Biochemist: The target is a GDP-mannose pyrophosphatase from Gemmatimonadota, and the binder is a nanobody. The site is a largely hydrophobic patch of strands, bordered by loops and the end of a helix.

The target sequence: MIRHSGAAAVLPVLSGEDSPDPQILLVHQYRYATGGYIYEVPAGRPDSPGEDWEVCARRELEEETGLRAGRLRYLTAIYTTPGFTDERIHLFLATDLTPGATSRDTDEFMELEPMPISRALAMIRDGEISDAKTICTLLYVAVFVFGR

The starting nanobody: EVQLQASGGGFVQPGGSLRLSCAASGYISSKFAMGWFRQAPGKEREFVSAITGGSDGDTYYADSVKGRFTISRDNSKNTVYLQMNSLRAEDTATYYCAPGFISSSGEPIPLYSYWGQGTQVTVSS

A model of the two together, with the target as the first chain:
Amino acid sequence: MIRHSGAAAVLPVLSGEDSPDPQILLVHQYRYATGGYIYEVPAGRPDSPGEDWEVCARRELEEETGLRAGRLRYLTAIYTTPGFTDERIHLFLATDLTPGATSRDTDEFMELEPMPISRALAMIRDGEISDAKTICTLLYVAVFVFGR
Amino acid sequence: EVQLQASGGGFVQPGGSLRLSCAASGYISSKFAMGWFRQAPGKEREFVSAITGGSDGDTYYADSVKGRFTISRDNSKNTVYLQMNSLRAEDTATYYCAPGFISSSGEPIPLYSYWGQGTQVTVSS
Repeated sequence: MIRHSGAAAVLPVLSGEDSPDPQILLVHQYRYATGGYIYEVPAGRPDSPGEDWEVCARRELEEETGLRAGRLRYLTAIYTTPGFTDERIHLFLATDLTPGATSRDTDEFMELEPMPISRALAMIRDGEISDAKTICTLLYVAVFVFGR
Repeated sequence: EVQLQASGGGFVQPGGSLRLSCAASGYISSKFAMGWFRQAPGKEREFVSAITGGSDGDTYYADSVKGRFTISRDNSKNTVYLQMNSLRAEDTATYYCAPGFISSSGEPIPLYSYWGQGTQVTVSS
């Protein structure tokens, strides 16, 4: 088994949390492992051992998207590949978003992709979203937070 | 704590032109869209125009202003402009700018915490 420090992943809700079809934000990012761009929720690993998962989630959200969450809700944690590693990803929902002070503006291989959640769900169904943490977060939120 | 300041409003006759500017007081990610909204007395705030962030900026316009207004962005100055031509009485409003996004559905999504002070545009004979 490979030891892993874990990660935090955050689904940002841009507007319409109480609407039939809330607007969410994904990143569209180049990954060598896939040989192309894939759709992901913002995510990253702790900067140091013992960094609180909420702190990690807020920092990664701001660094990747330039957004600060006014409200951050813990959802659940998932194992990625327990046959090989003990990596867990802690899933969060971020709302009441405002522009933050920092971002990775120099990353030319990442685009922000705002969309209604219904489109993201269709992209899962059609195979356009294939990242595990992203699928888990979107489906969890669609079912248990938005009641779809 | 970034604030956006809209300026360049004024009085103009129908058919005239004005150029609005929106400047940020500090850092705003180049990945955000920048948008113009307006509010006339007794009406709700409505979308006017936006320009997306990222490597290339796409432009978006409300139907009521398409062909008359042009949005542009100067990333070196962190400033967004709205060139308003062929102005009509119905364009009279307070104009605001905000950072945000344009959804893949076409919906504009402002980040409301940055509604700065607007600039008044009055089109009157």

Structural biologist: Numbering runs sequentially along each chain, with no antibody scheme. The nanobody's CDR3 covers target L14, L25, L67, P99, L112 and P114, while CDR1 shares part of that patch and reaches the loop bearing target S103 and D105. However plausible they look, all the structures and binding effects here are computed, not measured.

Biochemist: Nanobody S103, in CDR3, only grazes target P114. What does S103A do?

Structural biologist: The mutant ranks about the same, so the starting design remains the running best. Alanine brushes target Q23 and P114, and the serine hydroxyl seems to contribute little.

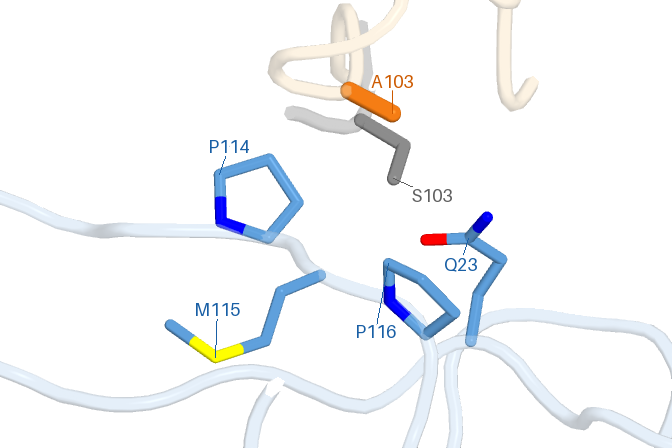
S103A near target Q23 and P114, with the old side chain gray, the new one orange and target residues blue. Each close-up shows one of several predicted models, with close polar atoms joined by dashes; the text counts only contacts that most of the models share.

Biochemist: In CDR1, F32 rests against target G66, L67 and P99. How does F32D fare?

Structural biologist: It ranks far worse, and the prediction cannot place the nanobody reliably. Aspartate probably offers too little nonpolar surface, and its charge would be costly to bury here.

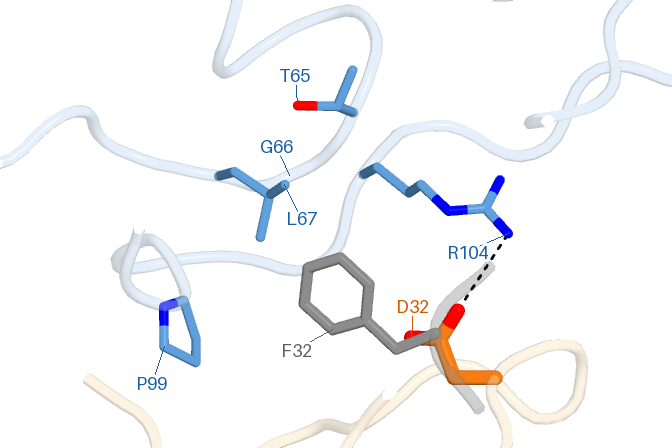
F32D with target G66, L67 and P99.

Biochemist: The nanobody has its own P99, in CDR3, which lies against target P99. What about P99R?

Structural biologist: The modelled interface deteriorates sharply. Arginine still meets the target proline, so the contacts alone don't explain it. Proline's compact ring and restricted backbone may help set the shape of CDR3.

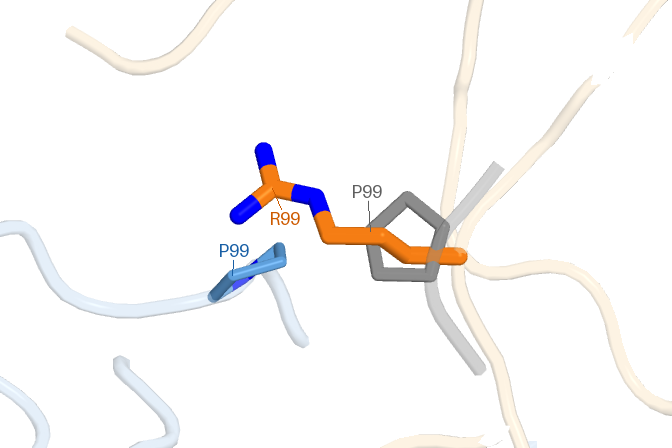
Nanobody P99R beside target P99.

Biochemist: F32Y adds a hydroxyl to the ring that meets target G66, L67 and P99. What follows?

Structural biologist: This mutant ranks much worse. Tyrosine keeps L67 and P99 but loses G66, and new hydrogen bonds from nanobody S30 to target D105 don't compensate. I infer that the space suits a bare ring and accommodates the hydroxyl poorly.

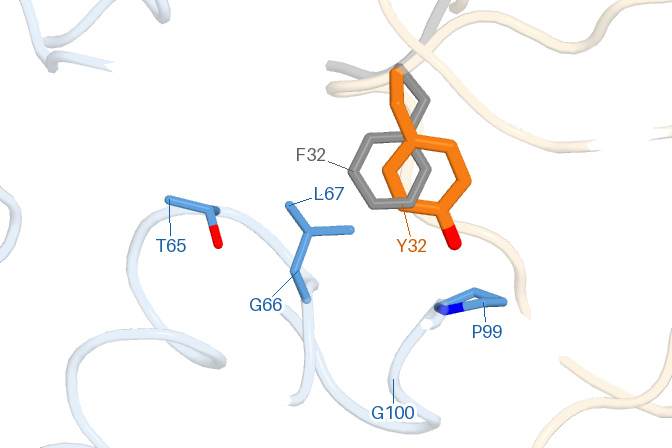
F32Y with target T65, G66, L67 and P99.

Biochemist: And F32R, putting a long, positive side chain where phenylalanine touches target G66, L67 and P99?

Structural biologist: Far worse in rank, with no dependable placement on the target. This nonpolar spot seems no more welcoming to a positive charge than to a negative one.

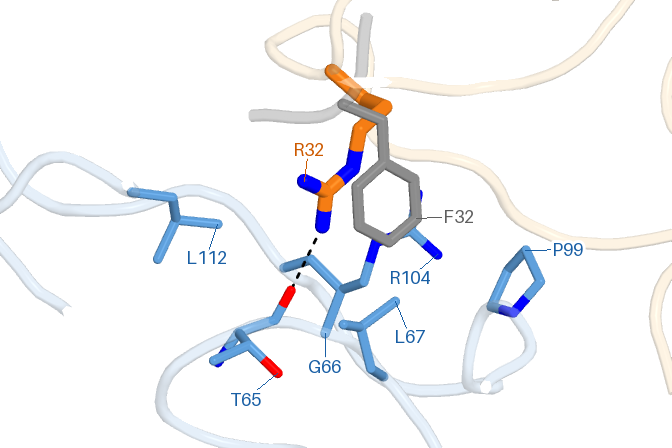
F32R with target G66, L67, P99 and R104.

Biochemist: F32Q offers those same target residues a neutral amide in place of the ring. How does that compare?

Structural biologist: The modelled interface deteriorates greatly. Glutamine only skims target T65, G66, L67 and P99, while nanobody V2 and I28 come to lie against that proline. Charge cannot be the whole story, then: phenylalanine's flat, wholly nonpolar shape appears to matter.

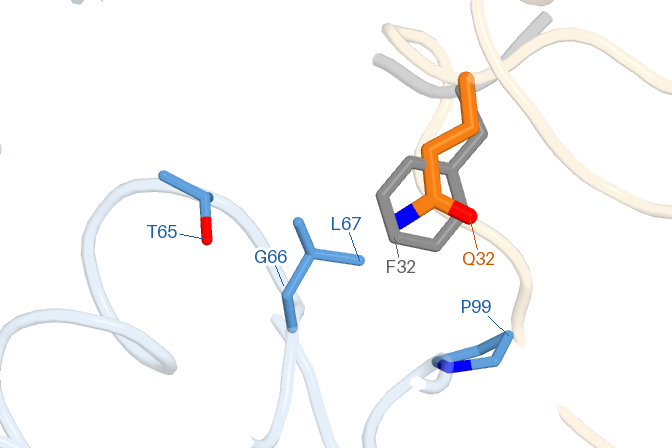
F32Q with target T65, G66, L67 and P99.

Biochemist: Also in CDR1, Y27 hydrogen-bonds to target D105. What happens with Y27D?

Structural biologist: It ranks worse. Aspartate bonds to target S103 instead, nanobody I28 picks up target P99, and nanobody K31 loses target L112. A short acid is an unlikely partner for D105, and CDR1 seems to settle less favorably without the tyrosine.

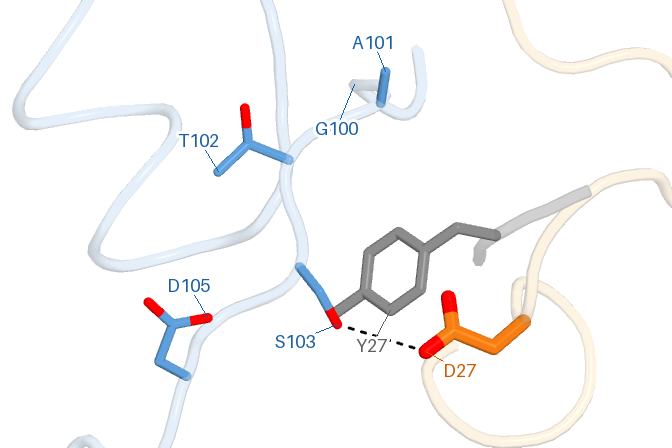
Y27D beside the target loop from G100 to D105.

Biochemist: F101, in CDR3, sits among target L14, L25, L67, L112 and P114. What comes of F101Y?

Structural biologist: The modelled interface improves, making this the running best. Tyrosine retains all those contacts and adds a hydrogen bond to the backbone of target T65. Unlike at nanobody position 32, the hydroxyl finds a partner without costing the ring any neighbors, which probably explains the gain.

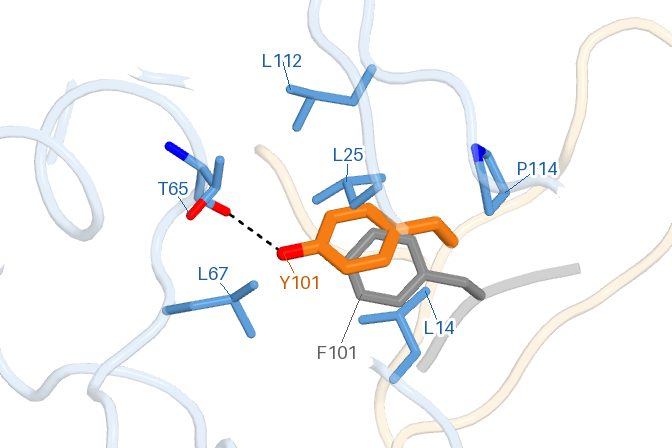
F101Y among target L14, L25, T65, L67, L112 and P114.

Biochemist: With Y101 in place, what about I102R? That CDR3 isoleucine makes only glancing contact with target L112 and P114.

Structural biologist: The mutant ranks far worse and has no trustworthy docked position. Such light contacts don't account for that. Perhaps a long, charged side chain disturbs the loop next to Y101.

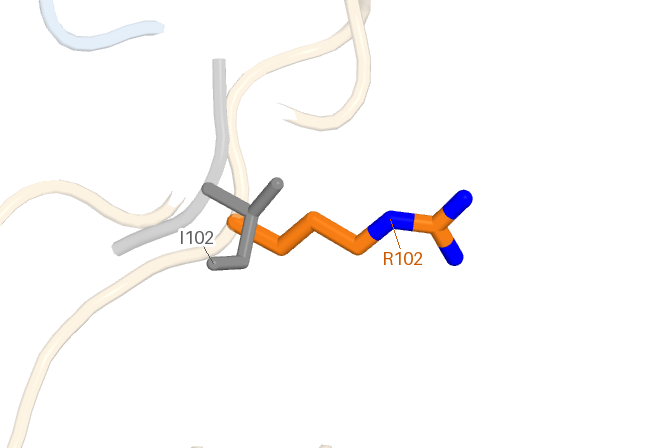
I102R, with no target residue near enough to be drawn.

Biochemist: Further along CDR3, I109 lies against target L14, Q23 and P114. How does I109V do?

Structural biologist: It ranks worse, although valine reaches the same residues. The differences lie elsewhere: nanobody K31 loses target E64 and T65, the two P99 residues separate, and nanobody Y27 gains target A101 and a hydrogen bond to the T102 backbone. The cost may come from that rearrangement, but the local contacts don't say why it happens.

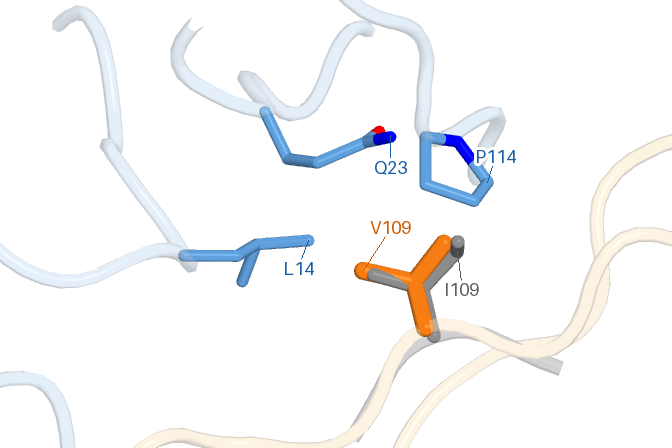
I109V with target L14, Q23 and P114.

Biochemist: Nanobody Y112, in CDR3, makes a backbone-to-backbone hydrogen bond with target L14 and leans on S15 and G16. What does Y112D bring?

Structural biologist: It ranks better and joins Y101 in the running best. Aspartate keeps the backbone bond and the S15 contact but gives up G16. No added contact explains the gain; a small polar residue may simply suit this loop edge better than a bulky ring.

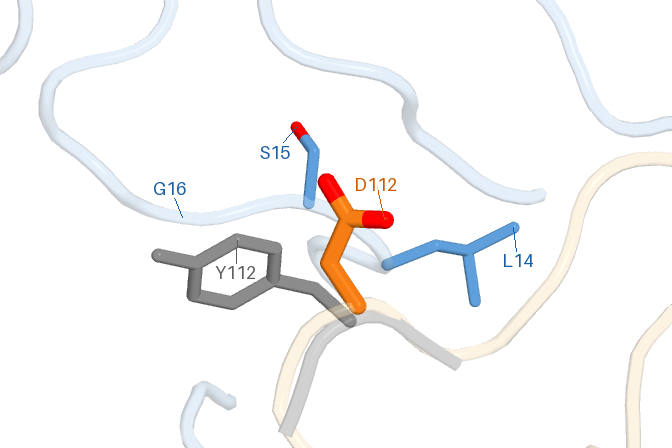
Y112D with target L14, S15 and G16.

Biochemist: Its neighbor L111 nestles against target L67, T98 and P99. What is the effect of L111A?

Structural biologist: A large fall in rank, and the prediction no longer settles on a convincing complex. Alanine presumably leaves a gap over the hydrophobic patch that leucine fills.

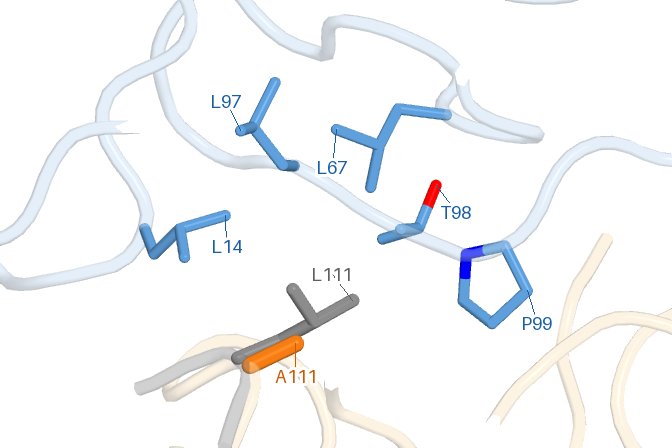
L111A, overlaid on the earlier design's pose, with target L14, L67, L97, T98 and P99.

Biochemist: In the running best, nanobody Y27 lies along target R104 and D105 and still hydrogen-bonds to D105. What about Y27I?

Structural biologist: The modelled interface deteriorates severely. Isoleucine contacts target P99 instead, as does nanobody V2. In CDR3, P99 loses target P99, L111 loses target T98, and D112 loses its backbone bond to target L14. Taken with Y27D, this suggests that tyrosine's reach to D105 helps hold the whole nanobody in position.

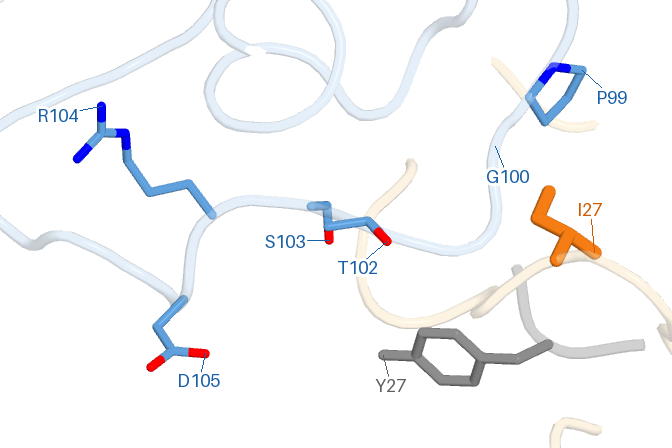
Y27I with target P99, S103, R104 and D105.

Biochemist: Y101L puts leucine where tyrosine meets target L14, L25, L67, L112 and P114 and bonds to the T65 backbone. How does it rank?

Structural biologist: Much worse. Leucine loses L67 and the hydrogen bond, and nanobody K31 loses target E64 and T65, though nanobody D112 gains a bond to the target G16 backbone. Hydrophobicity alone seems insufficient, and it probably takes an aromatic ring to span this pocket.

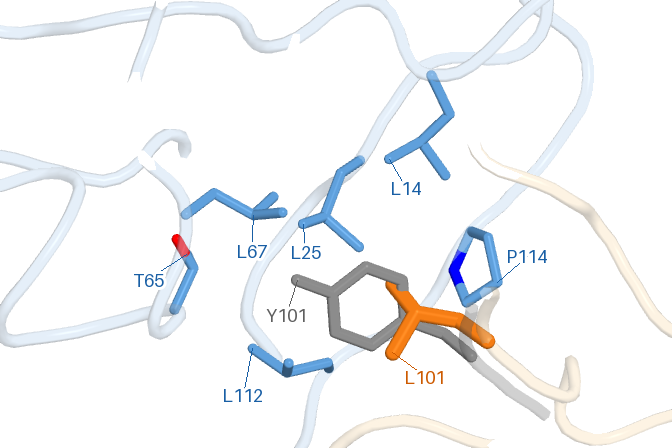
Y101L among target L14, L25, T65, L67, L112 and P114.

Biochemist: Nanobody Y114, toward the end of CDR3, covers target T98 and P99. What does Y114M do?

Structural biologist: The modelled interface improves, so M114 is carried forward with Y101 and D112. Methionine keeps both contacts, and nanobody D112 gains a hydrogen bond to the target G16 backbone. A flexible side chain may let the loop seat more comfortably. That bond also appears with Y101L, so it is no guarantee of a better rank.

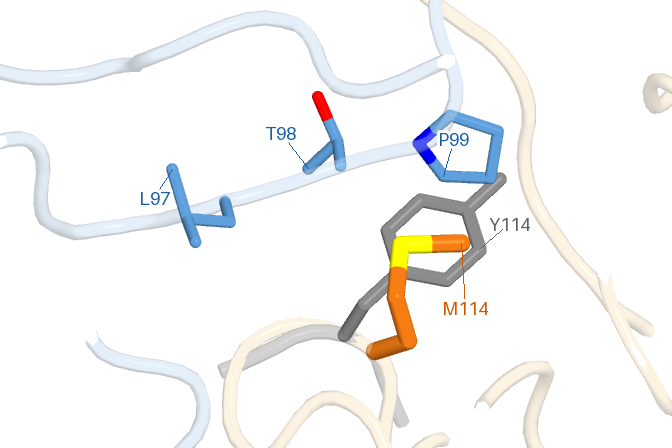
Y114M with target L97, T98 and P99.

Biochemist: How does I109V behave in this background, where isoleucine still touches target L14, Q23 and P114?

Structural biologist: This time the rank hardly moves, and the running best keeps isoleucine. Valine makes the same contacts, without the earlier rearrangement. The effect of removing a methyl group here apparently depends on the rest of the design.

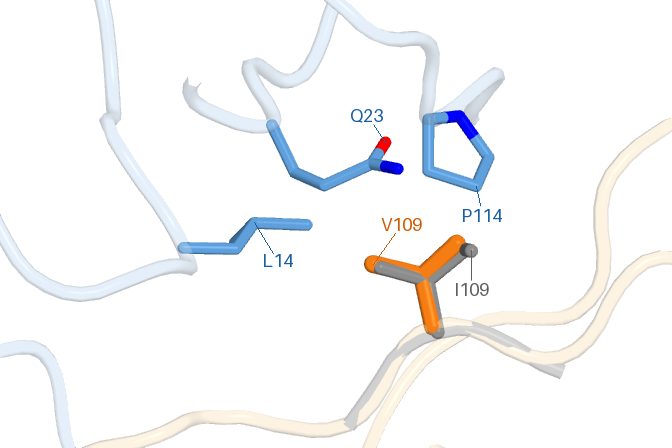
I109V in the updated background, with target L14, Q23 and P114.

Biochemist: And I102V, where the nanobody's isoleucine just brushes target L112 and P114?

Structural biologist: The mutant ranks about level and is not kept. Valine brushes the same residues, while nanobody K31 loses target S103. Given the arginine result, this position seems to tolerate a small hydrophobic trim far more readily than a long, charged replacement.

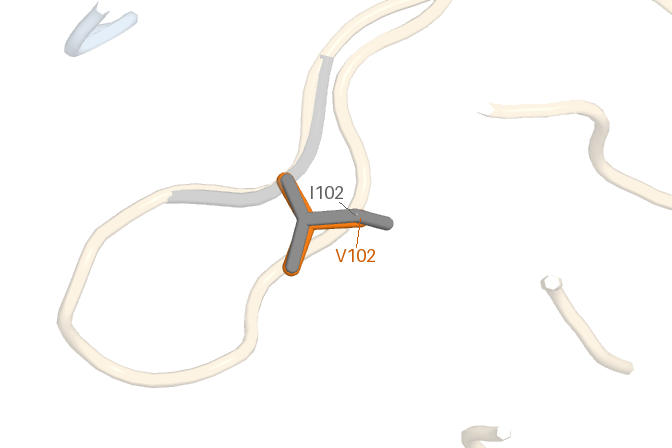
I102V, with no target residue within drawing range.

Biochemist: What about P99K, replacing the nanobody proline that rests on target P99?

Structural biologist: It ranks far worse, and where the nanobody sits becomes uncertain. Lysine, like arginine, is long, flexible and positive, so these mutants cannot tell us whether the cause is the added charge, the extra length or the lost rigidity.

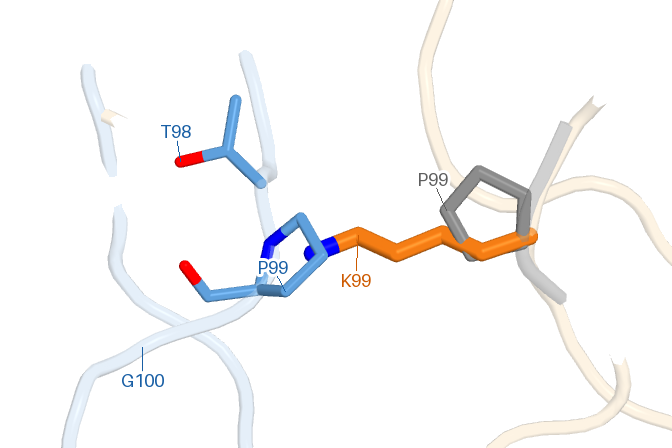
Nanobody P99K, overlaid on the earlier design's pose, with target T98, P99 and G100.

Biochemist: Which design is best overall?

Structural biologist: The one carrying F101Y/Y112D/Y114M, all in CDR3. It ranks far better than the starting nanobody, and its interface is predicted with confidence.

Its sequence: EVQLQASGGGFVQPGGSLRLSCAASGYISSKFAMGWFRQAPGKEREFVSAITGGSDGDTYYADSVKGRFTISRDNSKNTVYLQMNSLRAEDTATYYCAPGYISSSGEPIPLDSMWGQGTQVTVSS

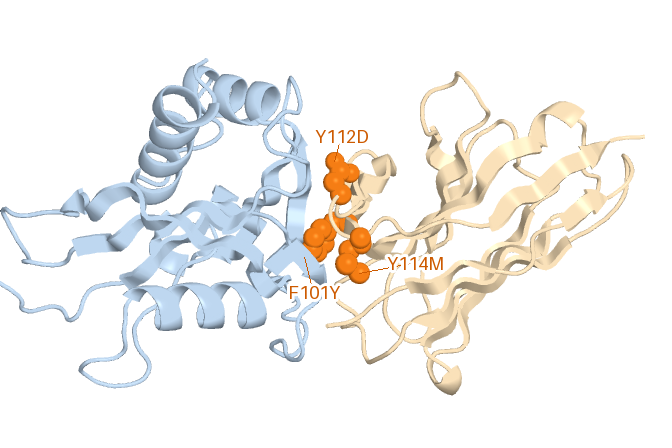
The final complex, with the target pale blue, the nanobody pale orange and the side chains changed by F101Y/Y112D/Y114M as orange spheres.

Biochemist: So what does this target want from a binder?

Structural biologist: The predictions favor a closely fitted hydrophobic core with well-placed hydrogen bonds around it. Nanobody position 101 needs an aromatic ring among the target's leucines, preferably tyrosine, which also reaches the T65 backbone. Around target L67 and P99, the preferred side chains are phenylalanine at nanobody position 32, leucine at 111 and proline at 99.

Toward the rim, the predictions favor tyrosine at nanobody position 27, aspartate at 112, whose backbone pairs with target L14, and methionine at 114, over target T98 and P99. Position 103 accepts serine or alanine, and 102 isoleucine or valine, while isoleucine is the safer choice at 109.

The substitutions to avoid, by the same predictions, put polar or charged groups at nanobody position 32, even tyrosine's hydroxyl, or long positive side chains at 99 or 102. Shrinking L111 or removing the ring at 27 or 101 is also expected to weaken binding.